# Designing a nanobody against the sulfur carrier protein ThiS

A glutamate in a loop of ThiS, the sulfur carrier protein from Verrucomicrobiota, lay at the center of the site studied here, with a strand on one side and a helix on the other. The binder was a nanobody of 122 residues. All structures and outcomes came from computation, and none was measured in an experiment.

Target sequence: MKIVANSKELNVEEQTTISELISSLGKNPMRCVVELNGEAMPYSKFANINLKEGDILEIMQIVAGG

Starting nanobody: DVQLVESGGGSVQAGGSLRLSCAASGRDFSILRMAWFRQAPGKEREFVVAIRVSTGTASYADSVKGRFTISVDNAKDTVYLQMNSLKPEDTAVYYCAASSSVILTEEDFAYWGLGTQVTVSS

The two are predicted to dock like this:
């Protein structure tokens, strides 16, 4: 299925979760802030939300300072 | 490393069927995503279908939905592609590929077979 992540179109597996996408992008889901179709998604939902055709995500990894 | 060996290619008339096989060896089959790509002469290689081996979840390109079916035989570490209602535009070399990522872009597949020719005559 086709989705857009950080303004880039990606072809991903059916039933891909937000958590799986983040991990495949080389990021740590525990350190990411996500908007799905303009709605902020809490970390507690990353493993439970399956992406759909045409979904638009903005994914930002928090780089903690100390 | 993963070795992938395709088989089952051949020539058929439009409307016919073929079944391709891809045998995998060298790594734990259950963690793989297995895919078929195809390349027609003079064209770029394109995604056809992928399956997550652990769940059996399949993802099809729009051009083959309803005509092609992917399946897995875990006892033989093999995926099959059943191709029905074949059209001349399905003529291509079909490549088996393997990855551990949910991203199905060609560049995310690290392991490739040598390909098997499928020819569909009108």
């Amino acid at each position: 299925m086709k989705i857009v992540a950080n303004s880039k179109e990606l072809n991903v597996e059916e039933q891909t979760t937000i958590s799986e996408l983040i991990s495949s992008l080389g990021k740590n889901p525990m350190r990411c802030v996500v908007e799905l179709n303009g709605e902020a998604m809490p970390y507690s939902k990353f493993a439970n939300i399956n992406l759909k055709e045409g979904d638009i995500l903005e994914i930002m990894q928090i780089v903690a300072g100390g | 490393d993963v070795q992938l060996v395709e088989s089952g290619g051949g020539s058929v008339q439009a409307g016919g069927s073929l079944r391709l096989s891809c045998a995998a060896s060298g790594r734990d089959f259950s963690i793989l995503r297995m895919a078929w790509f195809r390349q027609a002469p003079g064209k770029e290689r394109e995604f056809v279908v992928a399956i997550r081996v652990s769940t059996g979840t399949a993802s099809y390109a729009d051009s083959v939905k309803g005509r092609f079916t992917i399946s897995v035989d875990n006892a033989k570490d093999t995926v099959y592609l059943q191709m029905n209602s074949l059209k001349p535009e399905d003529t291509a070399v079909y490549y088996c590929a393997a990855s551990s990522s949910v991203i199905l872009t060609e560049e995310d597949f690290a392991y490739w077979g040598l390909g098997t020719q499928v020819t569909v005559s009108s």

Residues were numbered sequentially along each chain, with no antibody numbering scheme. In the starting model, the target's Glu13 formed salt bridges with the binder's Arg33 in CDR1 and Arg52 in CDR2. The binder's Val102, in CDR3, packed against Glu13 and shared a backbone hydrogen bond with it. Each mutant was compared with its parent, the best design up to that point.

## The helix and the acidic residues beside it

Against ThiS, I103T made for a worse predicted binder. Ile103, in CDR3, had packed against Ser24 and Leu25 of the target's helix, whereas the threonine mutant could not be placed with confidence. Threonine is branched like isoleucine but smaller and polar, so it probably covered the leucine less well.

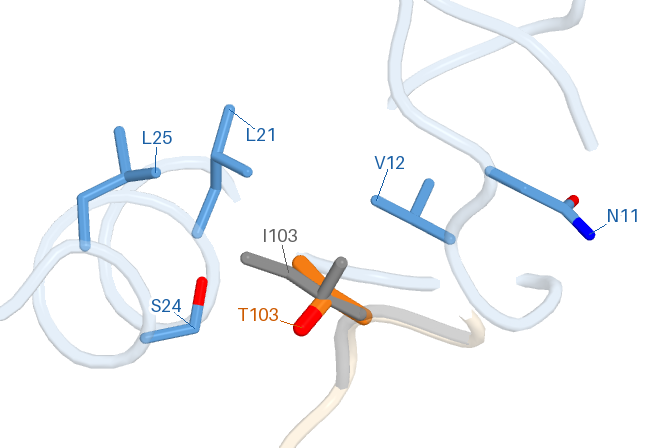
I103T near the target's Leu21, Ser24 and Leu25, with the old side chain in gray, the new one in orange and target residues in blue. These views use one predicted model apiece and draw its polar contacts as dashes; a bond that most other predictions lack is treated as absent in the text.

With R52W, the nanobody was expected to bind far worse. The binder's Arg52 had formed salt bridges with both Glu13 and Glu20 of the target, and no reliable pose emerged with tryptophan. A bulky, neutral ring cannot balance acidic side chains, which plausibly explained the loss.

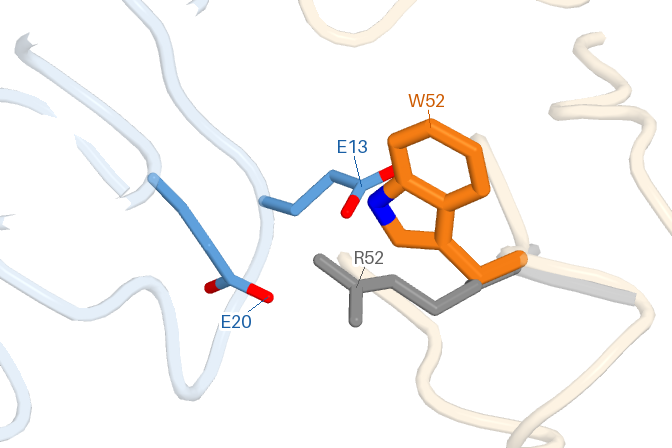
R52W laid onto the parent's pose, beside the target's Glu13 and Glu20.

With I103W, the design likely ranked below the parent as a binder. Tryptophan kept isoleucine's contacts with the target's Ser24 and Leu25 and also reached Leu10, Val12 and Leu21, while the binder's Arg52 and Ser59 gained some packing. However, the binder's Ser101 and Val102 lost their hydrogen bonds to Ser24, and Val102 no longer packed on Glu20. The large ring seemed to gain surface at the cost of unseating its neighbors from the helix.

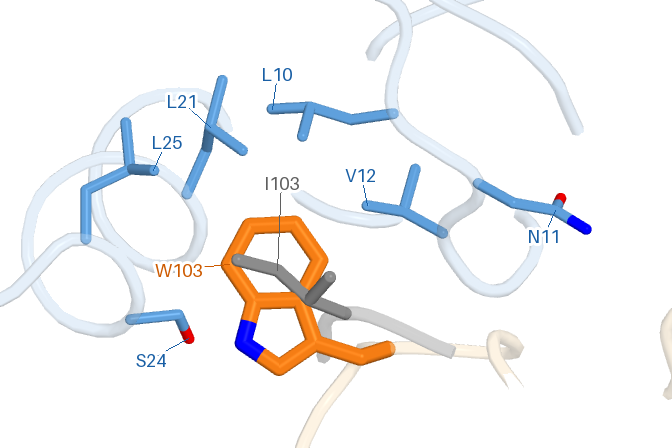
I103W among the target's Leu10, Val12, Leu21, Ser24 and Leu25.

## The strand edge

In terms of predicted binding, L104I was a step backward from the parent. Leu104, in CDR3, had shared a backbone hydrogen bond with the target's Asn11 and packed along Asn11, Val12 and Glu13. Isoleucine did the same, and the binder's Thr105 gained hydrogen bonding to Asn11, although Thr57 lost its packing on the target's Glu14. These contacts did not clearly explain the decline, but moving the branch closer to the backbone may have altered the fit.

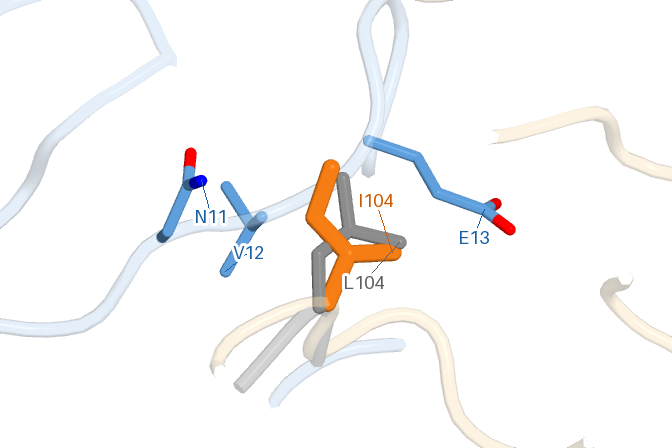
L104I beside the target's Asn11, Val12 and Glu13.

L104E produced a far worse binder in the predictions. Leucine's packing along the strand gave way to a complex too uncertain to interpret. The mutation put a negative charge beside the target's Glu13, so repulsion may have added to the loss of a hydrophobic side chain.

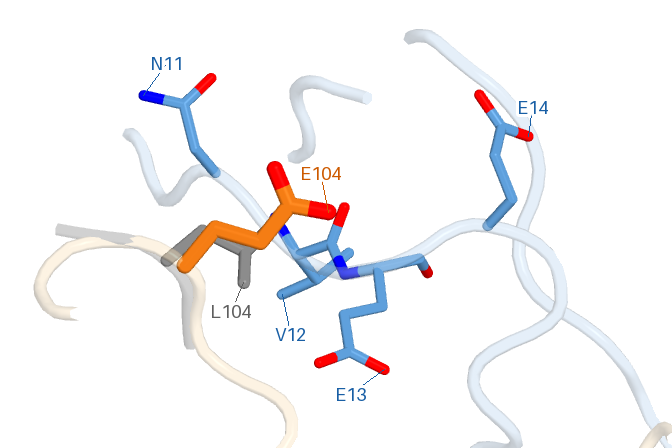
L104E near the target's Asn11, Val12, Glu13 and Glu14.

When L104F was made, the nanobody was predicted to bind far worse. No dependable pose was found. Phenylalanine is hydrophobic like leucine, but its broad, rigid ring may not have fitted where leucine had lain against the target's Asn11 to Glu13.

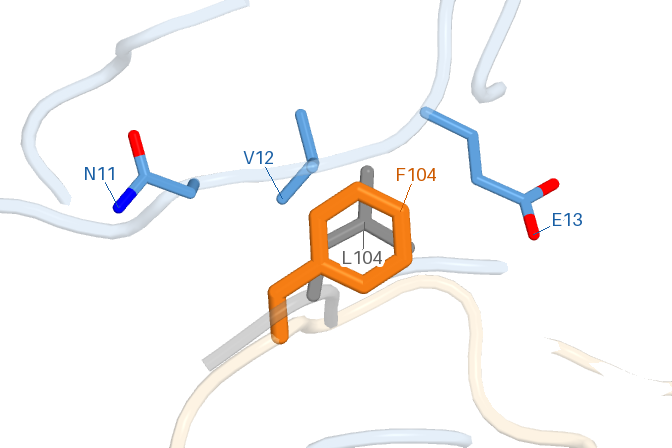
L104F next to the target's Asn11, Val12 and Glu13.

L104T likely placed the design far below the parent as a binder, and its position on the target was uncertain. Threonine is shorter and more polar than leucine and branches early, as isoleucine does. It probably could not reproduce leucine's packing along the strand.

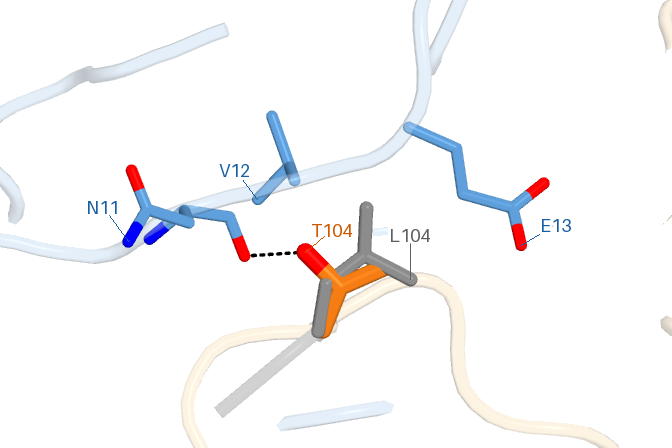
L104T alongside the target's Asn11, Val12 and Glu13.

## The loop and the helix rim

For modelled binding, S59Y was a large step backward from the parent. Ser59, in CDR2, had hydrogen-bonded to the backbone of the target's Glu14, and the tyrosine mutant had no trustworthy pose. Tyrosine also carries a hydroxyl, but at the far end of a ring, probably too far out to make the same bond.

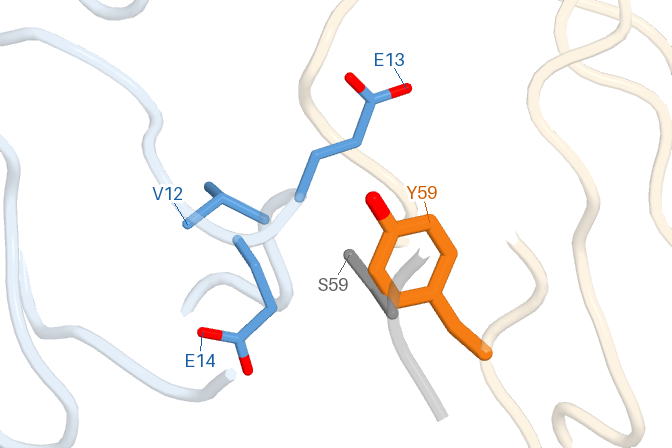
S59Y near the target's Val12, Glu13 and Glu14.

Against the target, S59L made for a far worse predicted binder, again with no clear pose. Leucine's side chain cannot hydrogen-bond to the backbone of the target's Glu14 at all. Together, these two mutants suggested that the position needed something small and polar.

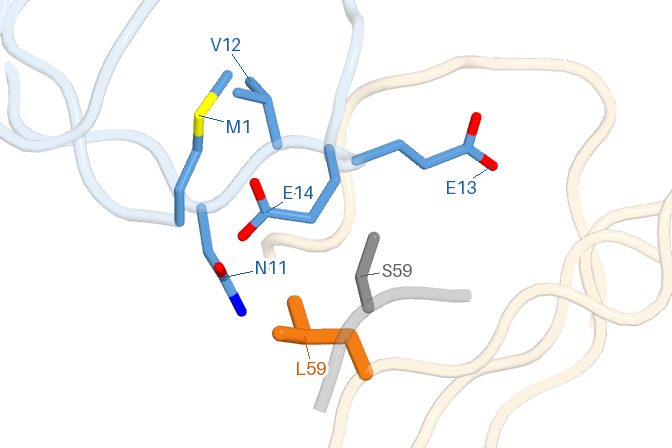
L59 of the S59L mutant near the target's Val12, Glu13 and Glu14.

With S101E in place, the nanobody was expected to bind far worse. Ser101, in CDR3, had hydrogen-bonded to the target's Ser24, whereas the glutamate mutant could not be positioned reliably. A longer, charged side chain may have been hard to accommodate so close to the helix, which carries the acidic Glu20.

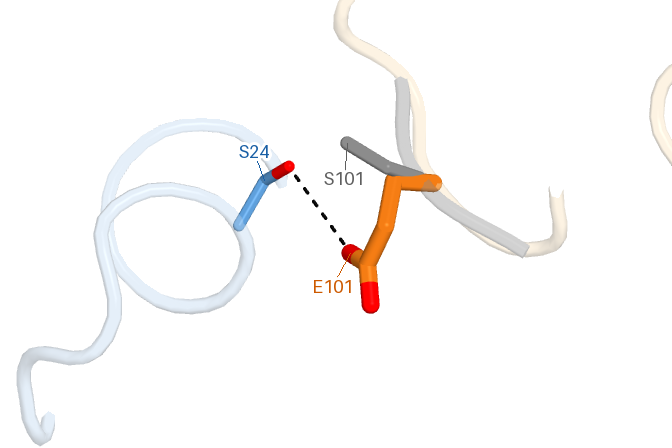
S101E beside the target's Ser24.

With T57V, the design likely ranked above the parent as a binder. Thr57, in CDR2, had packed on the target's Glu14, and valine covered both Glu14 and Gln15. The swap replaced a hydroxyl with a methyl while keeping the shape, which apparently suited the carbon-rich stems of these polar residues. The T57V mutant became the parent.

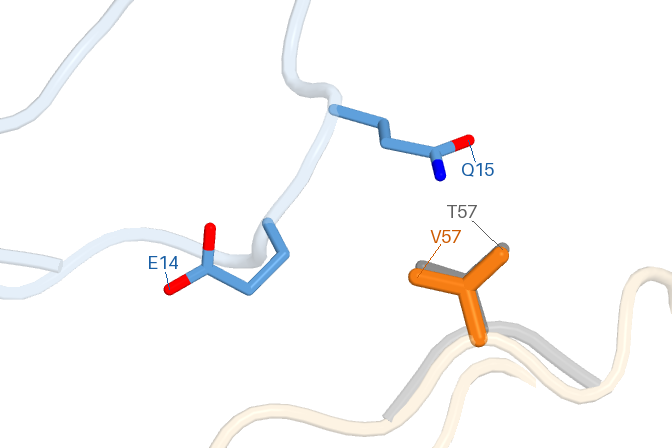
T57V against the target's Glu14 and Gln15.

In terms of computed binding, D108E was an improvement over the parent. Asp108, in CDR3, had made no lasting contact with the target, and the longer glutamate only grazed Ser24. So faint a contact did not account for the gain, which may have been indirect. The mutation was carried forward with T57V.

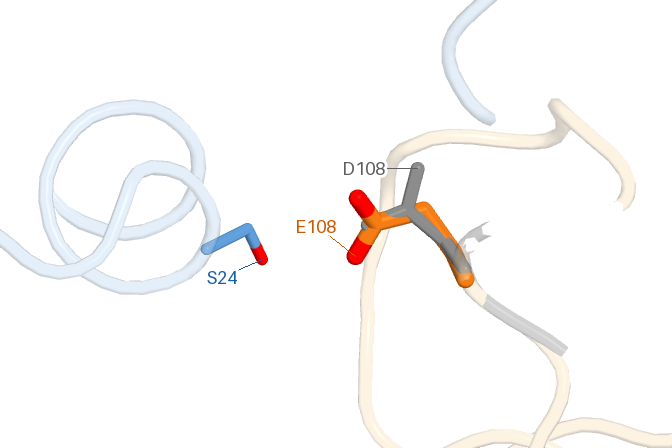
D108E and the target's Ser24.

## CDR3 along the strand and helix

L104F, tried on this updated parent, again made for a far worse predicted binder. The binder's Leu104 had still been pairing with the target's Asn11 and packing along the strand, and the phenylalanine mutant once more lacked a credible pose. The changes at positions 57 and 108 had not made the ring acceptable.

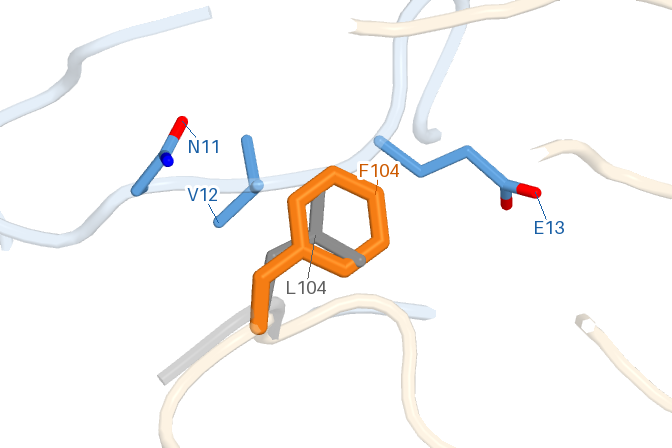
L104F in the updated parent, with the target's Asn11, Val12 and Glu13.

Once T105E was made, the nanobody was predicted to bind better. Thr105, in CDR3, had only brushed the target's Asn11. Glutamate packed on Leu10 and hydrogen-bonded to the backbone of Asn11. Its length probably let it do both jobs, with the stem lying on the leucine and the carboxylate reaching the strand edge. It joined T57V and D108E in the parent.

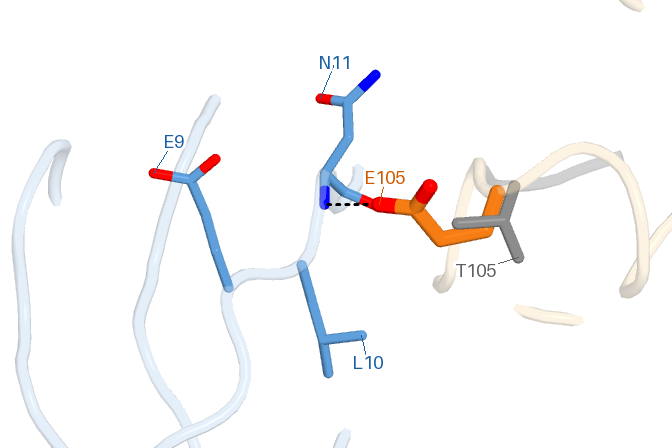
T105E beside the target's Glu9, Leu10 and Asn11.

With S100T, the design likely ranked alongside the parent as a binder. Neither serine nor threonine at this CDR3 position made a consistent contact with the target. The binder's Ile103 lost the packing it had by then acquired on the target's Leu10, with no evident cost. The parent kept Ser100.

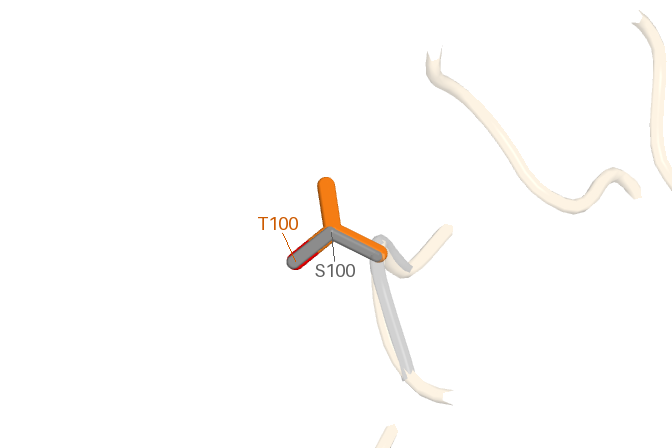
S100T, with no target residue near enough to be drawn.

For predicted binding, S101E was a step backward from the current parent too, though a smaller one than before. This time there was a pose to inspect. Glutamate kept a hydrogen bond to the target's Ser24, but the backbone of the binder's Val102 lost its own bond to that residue. The longer side chain may have held the loop slightly off the helix, a poor fit consistent with the earlier result.

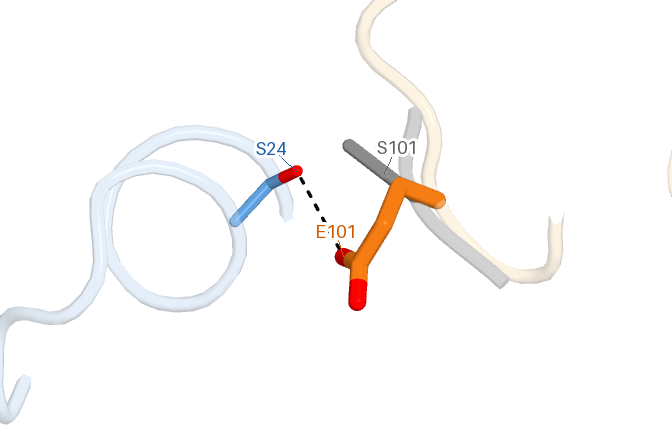
S101E in the later parent, next to the target's Ser24.

Against ThiS, L104M made for a far worse computed binder. Methionine kept leucine's backbone bond to the target's Asn11 and its packing from Asn11 to Glu13, while the binder's Glu105 lost its packing on Leu10. That difference seemed too small to explain so large a drop. Given the other substitutions here, leucine's particular shape probably mattered more than hydrophobicity alone.

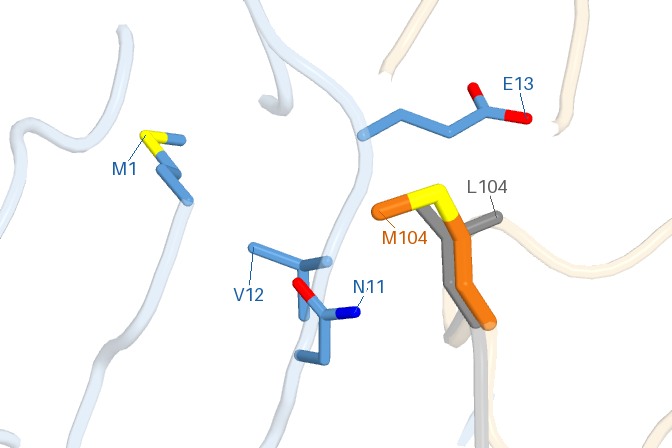
L104M near the target's Met1, Asn11, Val12 and Glu13.

## Back at the loop

With V57S, the nanobody was expected to bind worse. The binder's Val57 had packed on the target's Glu14 and Gln15, while serine scarcely reached Glu14. Valine had thus outranked both threonine and serine, suggesting that this spot rewarded nonpolar surface over a hydroxyl.

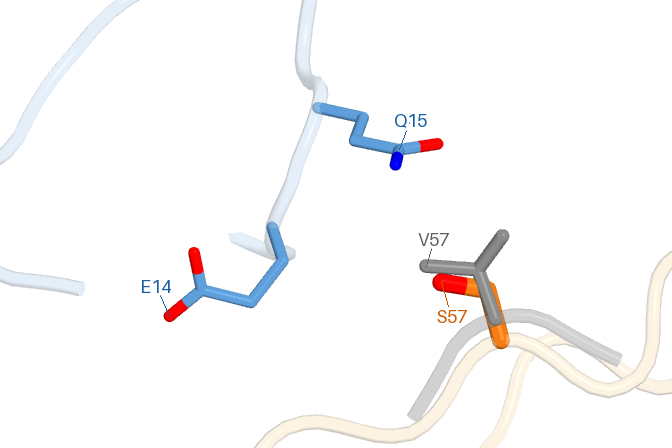
V57S beside the target's Glu14 and Gln15.

## The whole interface

The best design carried T57V, D108E and T105E. It was predicted to bind far better than the starting nanobody, and its interface was modelled with confidence.

Final nanobody: DVQLVESGGGSVQAGGSLRLSCAASGRDFSILRMAWFRQAPGKEREFVVAIRVSTGVASYADSVKGRFTISVDNAKDTVYLQMNSLKPEDTAVYYCAASSSVILEEEEFAYWGLGTQVTVSS

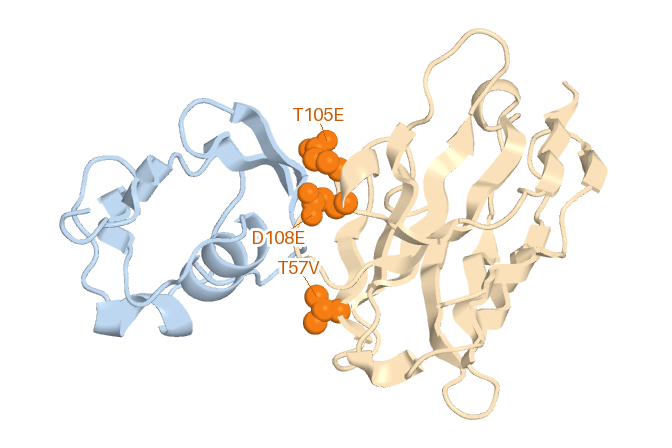
The final complex, with the target in pale blue, the binder in pale orange and the side chains that differ from the start as orange spheres.

The predictions favored a binder that met the target's acidic residues with arginines. In the final model, Arg33 paired with the target's Glu13 and Arg52 with Glu20, although only Arg52 had been tested by mutation. CDR3 carried much of the rest, with the backbones of Val102 and Leu104 bonded to the target's Glu13 and Asn11. It did best with leucine at 104, a mid-sized hydrophobic isoleucine at 103 against the target's Leu10, Leu21 and Leu25, and glutamate at 105 reaching the strand.

Elsewhere, the models preferred small serines at binder positions 59 and 101, hydrogen-bonded to the target's Glu14 backbone and Ser24, and a nonpolar valine at 57. Glutamate was favored at 108 for unclear reasons. The predictions argued against aromatic rings at 52, 59, 103 and 104, against glutamate at 101, and against even conservative replacements of Leu104.